Mutating a minibinder against a gas vesicle protein

A glycine near the end of a helix, offering backbone where its neighbours offer side chains, marks this site on a gas vesicle protein from an unclassified Mesorhizobium. All structures and outcomes here are computed, and none has been tested experimentally.

Target: MDDQSQNEAARSAIEDRTDAFIRSLAEYANGAGLGVGITVLSHGMLVSGITMSNVDFFKQAKDKWSEATPLNGASEVAEDAKKLLLGHADNMMQLMRDFNAKGRDQDPPDFDLPVYLHLQDARIMAPGQPSIKVDYWRCRIDQISGFTLGQITD

Starting binder: SPLGIHIREGILEDPELREHHLASSEVMAAINARLADELEASPEGRTPEGRARIATLRFLRDAFRSAARRIREVRARA

Structure prediction before any mutation:
């Protein structure tokens, strides 16, 4: 690897501190179950909300899904979808229980490094459109092109 | 709005999620503390980039310690 490639890797690591900061907020939410207000730019839209844990996202999303009335009346489909959502939350909790049981002397978890940012009380804002409020939002961290700290409220 | 830490009461009302996040917070605080100490003891920790990383690790250590303390307070009232 030549010096120019190493210099570009060092500069990329500095620029990744912004991405690493969002990953740190997601890691904090996933670990602590506590969140901070944030507004992100993704796919040309602003999404504003409070970060939340991935486990909590799936467990709470199942409750919202179970309240939904299927348009075609298939309650078996709704029950199967709820089981899938709960199963994902249970799997995530088991992975984190296994990690927690190993204590402090393990390597940092690369299998737990979040790929996604989960938001609660989210607001989606697009130019020229009314904002859309959703209870929960999930987005890929590598698709965030900008951010600011703080939740935008009316 | 300024950066703030928000605690969802619904999460802390579920005893299983409360204990999970307490354990996770304690482990993550300990890991970040160890990584910061190891980096500080190394030559890499004396570069500007290394000092910034140490500060980030110690910020996360403190954030997880604060979260664990808050979760214990809620558990004591539950």
């Amino acid at each position: 690897m030549d010096d120019q490639s190493q210099n570009e890797a060092a500069r990329s690591a500095i620029e990744d501190r912004t991405d690493a900061f969002i990953r740190s907020l997601a890691e904090y939410a996933n670990g602590a179950g506590l969140g901070v207000g944030i507004t992100v730019l993704s796919h040309g839209m602003l999404v504003s909300g409070i970060t939340m844990s991935n486990v909590d996202f799936f467990k709470q999303a199942k409750d919202k899904w179970s309240e939904a009335t299927p348009l075609n009346g298939a309650s078996e489909v709704a029950e199967d979808a709820k089981k899938l959502l709960l199963g994902h939350a249970d799997n995530m909790m088991q992975l984190m229980r296994d990690f927690n049981a190993k204590g402090r002397d393990q390597d940092p978890p690369d299998f737990d490094l979040p790929v996604y940012l989960h938001l609660q009380d989210a607001r989606i804002m697009a130019p020229g459109q009314p904002s859309i409020k959703v209870d929960y939002w999930r987005c890929r961290i590598d698709q965030i092109s900008g951010f600011t700290l703080g939740q935008i409220t009316d | 709005s300024p950066l703030g830490i928000h605690i969802r009461e619904g999460i802390l009302e579920d005893p299983e999620l409360r204990e999970h996040h307490l354990a996770s917070s304690e482990v993550m605080a300990a890991i970040n503390a160890r990584l910061a100490d190891e980096l500080e003891a190394s030559p890499e920790g004396r570069t500007p980039e290394g000092r910034a990383r140490i500060a980030t690790l110690r910020f996360l250590r403190d954030a997880f310690r604060s979260a664990a303390r808050r979760i214990r307070e809620v558990r004591a009232r539950a």

That glycine is target G31. The 78-residue binder meets the site with two helices and a short strand. Each mutant is compared with the reference, the best design so far. Residues belong to the binder unless labelled as the target's.

1. H21->K is predicted to be severely damaging. In the first helix, histidine lies against target A32 and G33 and hydrogen-bonds to the backbone of target G31 and G33. The mutant has no reliable pose, perhaps because a long, charged lysine fits poorly where a compact ring sat.

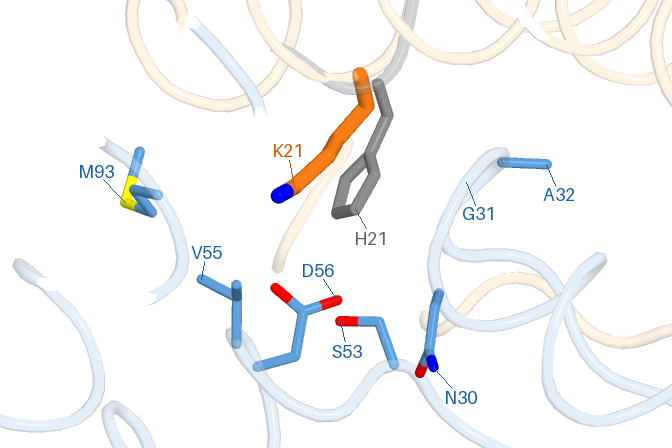
H21->K laid onto the reference pose near target G31, A32 and S53, with the old side chain gray, the new one orange and target residues blue. In every panel, a dashed line is a polar contact in that particular model; only those that persist from model to model count as bonds in the text.

2. I31->W is predicted to be tolerated, without displacing the reference. Isoleucine in the first helix touches target F99 and R104. Tryptophan instead reaches target P108, which L35 no longer touches, so the exchanged contacts may roughly cancel.

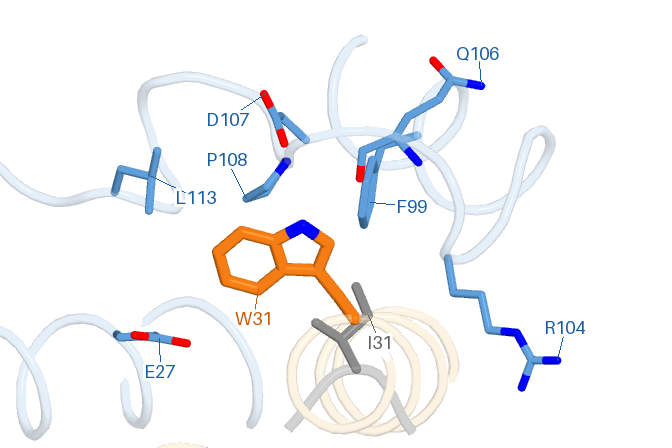
I31->W with target F99, R104 and P108.

3. With S24->Y, predicted binding is far weaker. This first-helix serine sits against target G31 and hydrogen-bonds to target N100. No dependable pose emerges for tyrosine, which probably needs more room than this close approach allows.

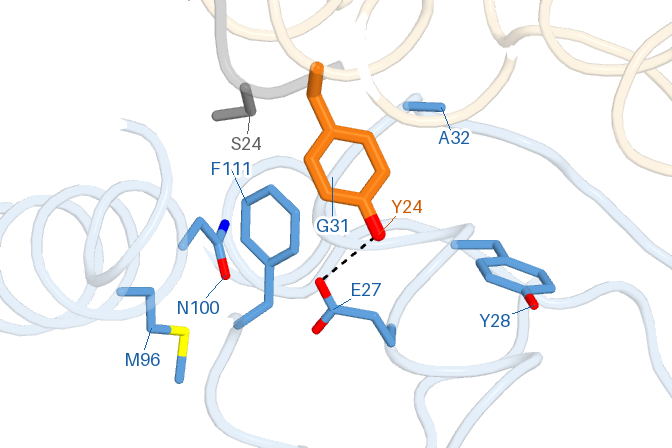
S24->Y with target G31, M96 and N100.

4. R34->H comes out behind in the prediction. Arginine reaches from the first helix to hydrogen-bond with the backbone of target R104 and Q106. The shorter histidine trades these bonds for contact with target P109, while A23 and V27 lose contact with target N100 and F99, respectively.

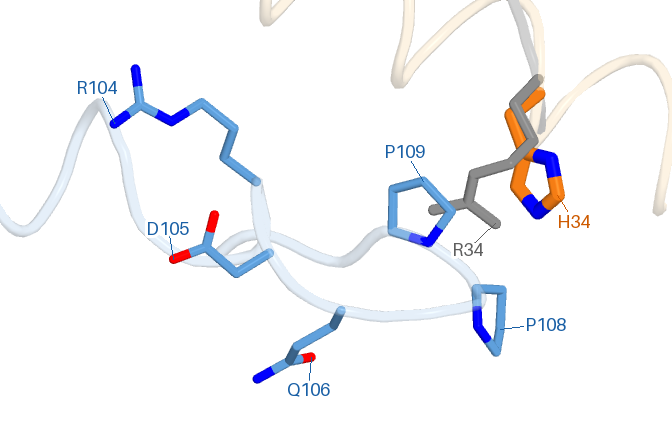
R34->H with target R104, Q106 and P109.

5. E16->N is expected to reduce affinity sharply. Glutamate in the first helix rests against target M93, and the mutant cannot be placed with confidence. That contact hardly explains so large an effect, though losing a negative charge near target K59 and R97 may contribute.

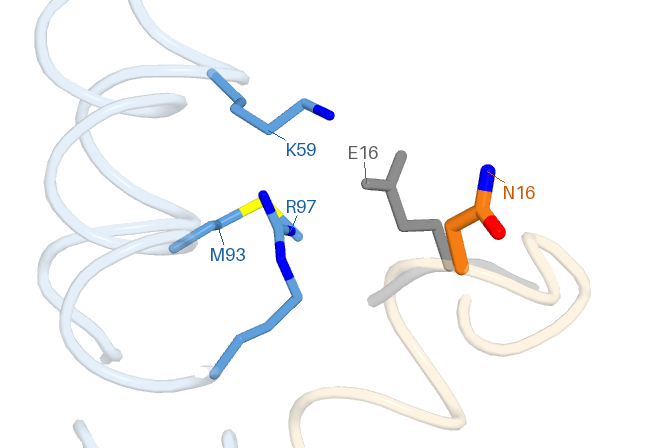
E16->N laid onto the reference pose near target K59, M93 and R97.

6. For R34->Y, predicted affinity is lower. Tyrosine meets target P108 and P109 but gives up arginine's backbone hydrogen bonds, and V27 and M28 lose contact with target F99. As with histidine, a ring against proline seems insufficient compensation.

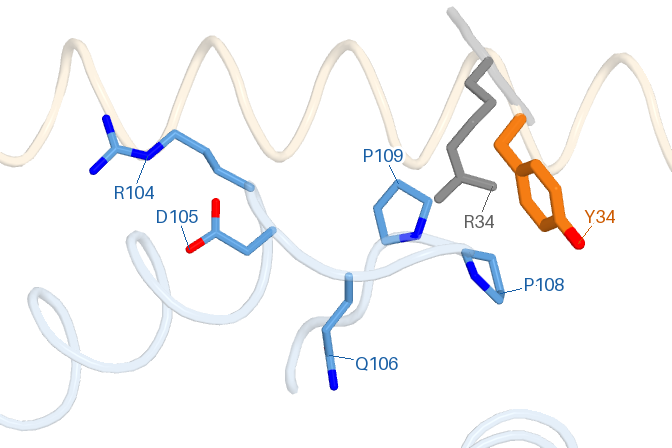
R34->Y with target R104, Q106, P108 and P109.

7. A67->E falls far behind in the prediction. Alanine in the second helix lies against target Y28. Glutamate yields no trustworthy pose, plausibly because it forces a charge among target Y28, A32 and L34, a largely nonpolar patch.

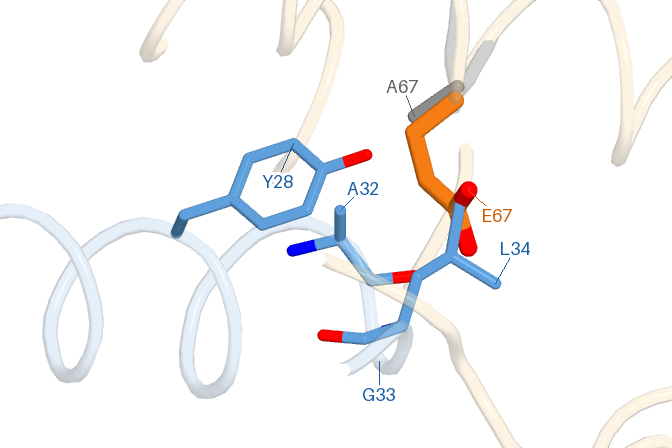
A67->E laid onto the reference pose near target Y28, A32 and L34.

8. Predicted binding is much weaker with S25->Y. Serine, in the first helix, only grazes target G31 and A32, yet the mutant has no reliable pose. A lightly engaged residue can still occupy a space too narrow for a ring, which seems likely here.

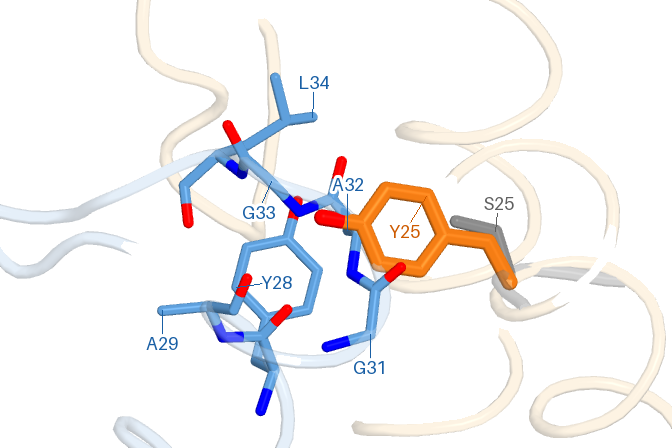
S25->Y laid onto the reference pose near target Y28, G31 and A32.

9. G4->N leaves predicted affinity about the same, and the reference stands. This loop glycine makes no consistent target contact. Asparagine only brushes target G35, V36, G37 and Q151, apparently too lightly to matter.

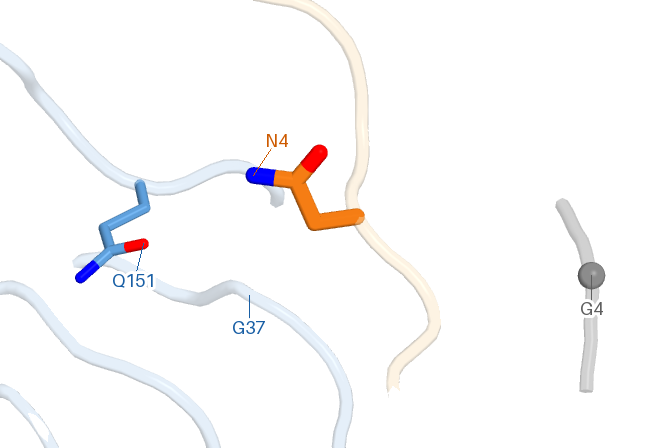
G4->N near target G37 and Q151, with the old binder laid onto the new pose.

10. D14->Y is predicted to be highly damaging. The loop aspartate makes only glancing contact with target K59, and tyrosine leaves the pose uncertain. Removing an acid beside that lysine may be costly, but the contacts do not establish the cause.

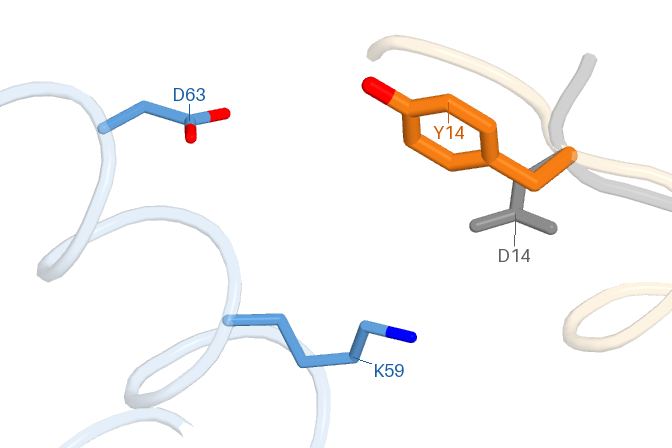
D14->Y laid onto the reference pose near target K59 and D63.

11. A67->V is predicted to be tolerated and is not carried forward. The pose shifts: valine meets target A32 and L34 instead of target Y28, R8 gains a salt bridge to target D56, and H21 loses its hydrogen bonds to the target backbone. Set beside glutamate, this suggests the patch accepts modest bulk if it is nonpolar.

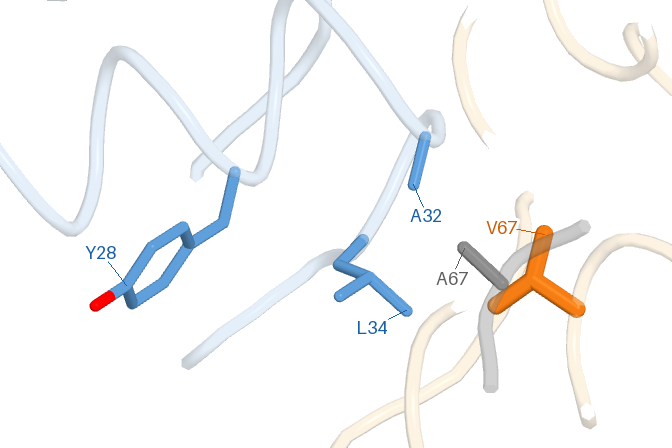
A67->V with target Y28, A32 and L34.

12. V27->T is expected to reduce affinity. Valine in the first helix fits against target F99, N100 and G103, whereas threonine merely skims target N100. Neighbouring M28 also loses contact with target E27 and F99. Since valine and threonine have similar shapes, the polar hydroxyl is the likely cause.

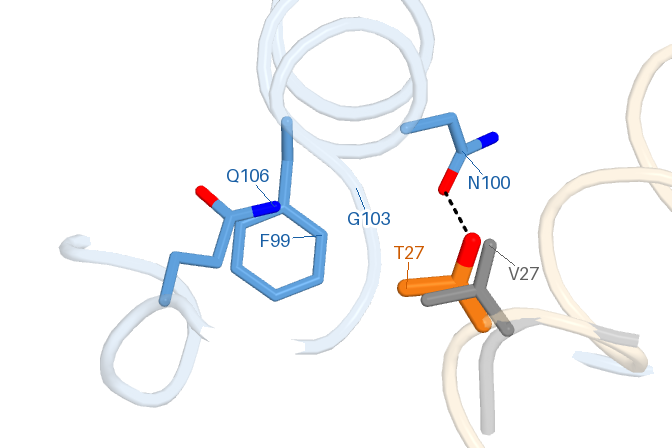
V27->T with target F99, N100 and G103.

13. I11->G comes out ahead in the prediction and becomes the reference. The loop isoleucine touches target D56, while glycine makes no lasting contact. However, G10 gains a backbone-to-backbone hydrogen bond with target G33, and L17 reaches target D56. H21 exchanges its hydrogen bonds to the target backbone for contact with target S53. Removing the side chain probably lets the loop settle closer.

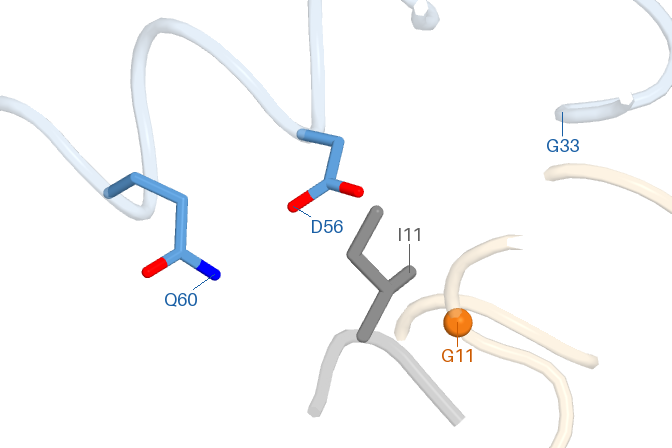
I11->G with target G33, D56 and Q60.

14. With S24->N, predicted affinity is far lower. Asparagine still touches target G31 but loses serine's hydrogen bond to target N100, and H20 and A23 lose contact with target M96 and N100, respectively. Together with tyrosine, this suggests that even a modest increase in size disturbs the helix's fit.

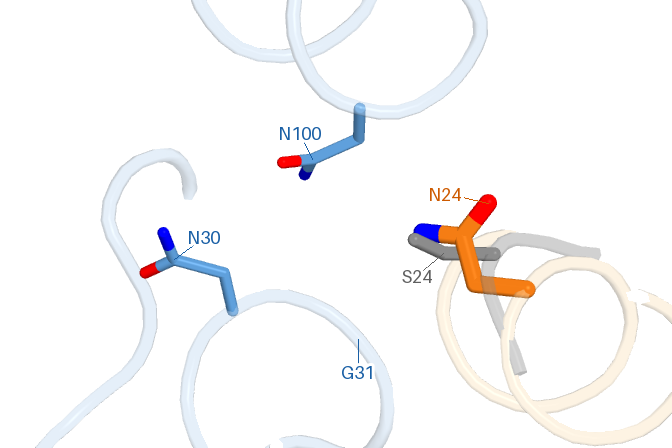
S24->N with target N30, G31 and N100.

15. E9->L is expected to enhance affinity, and the mutant, which retains G11, becomes the reference. On the strand, glutamate scarcely reaches target G33 and L34. Leucine nestles against target A32 and L34, probably a better match for their nonpolar side chains. S24 gains a hydrogen bond to the backbone of target G31, although R8 loses its bond to target Q120.

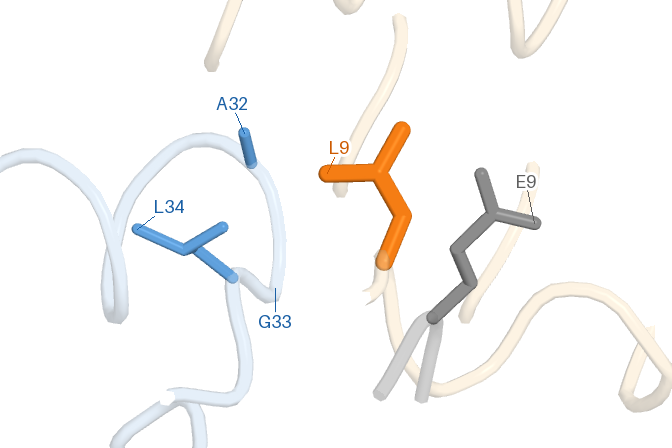
E9->L with target A32, G33 and L34.

16. F64->H makes little difference to predicted binding, so phenylalanine stays. From the second helix, it covers target E27, Y28, G31 and A32. Histidine keeps only the contacts with target E27 and G31, suggesting that a smaller ring suffices.

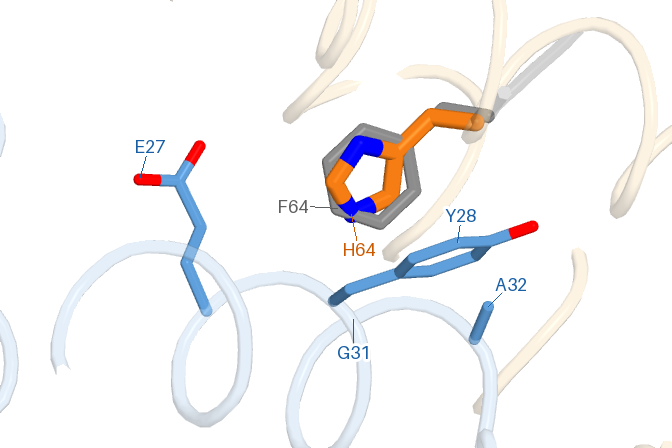
F64->H with target E27, Y28, G31 and A32.

17. Predicted binding is weaker with S25->A. In the current reference, serine hydrogen-bonds to the backbone of target G31. Alanine bonds to that residue through its own backbone, but has no hydroxyl, and H20 loses its hydrogen bond to target N100. With tyrosine also disfavored, this position appears to need both small size and a hydroxyl.

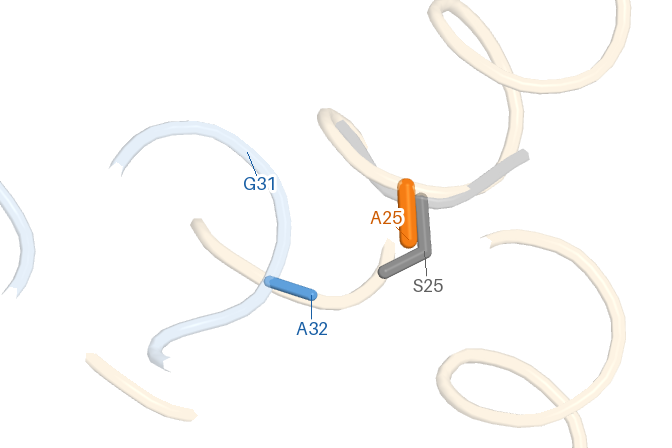
S25->A with target G31 and A32.

The best design carries E9->L + I11->G. It comes out far ahead of the start in the prediction, with a confidently modelled interface.

Final binder: SPLGIHIRLGGLEDPELREHHLASSEVMAAINARLADELEASPEGRTPEGRARIATLRFLRDAFRSAARRIREVRARA

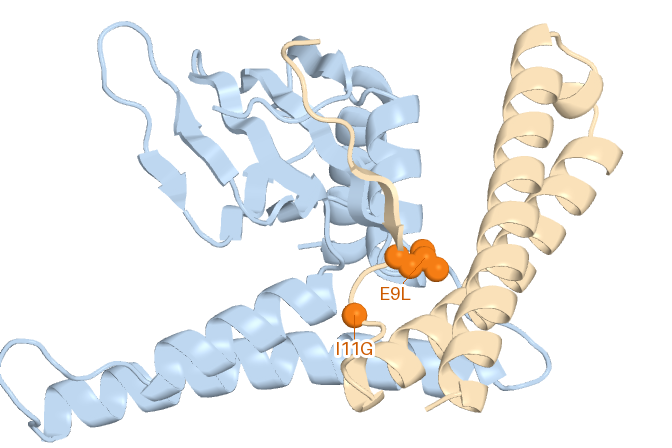
The final complex, with the target pale blue, the binder pale orange and the side chains that differ from the start shown as orange spheres.

The predictions favor a binder that closely follows the backbone around target G31. Serines at 24 and 25 hydrogen-bond to it, and H21 lies alongside, bonding to target S53. In the final model, G4, H6, R8 and G10 make backbone-to-backbone hydrogen bonds with target Q151, G37, G35 and G33, respectively. Beside this run, glycine is favored at 11 and leucine at 9.

Around that core, the predictions favor nonpolar V27 against target F99, a ring at 64 over target E27 and G31, and the acids D14 and E16 beside target K59, where D14 ends up in a salt bridge. Arginine at 34 fares better than either ring tried, although it is not among the final model's main contacts. Positions 4 and 31 have some latitude. The changes to avoid are added bulk at 24 or 25, loss of the hydroxyl at 25, lysine at 21, a polar group at 27, loss of either acid, and a negative charge at 67.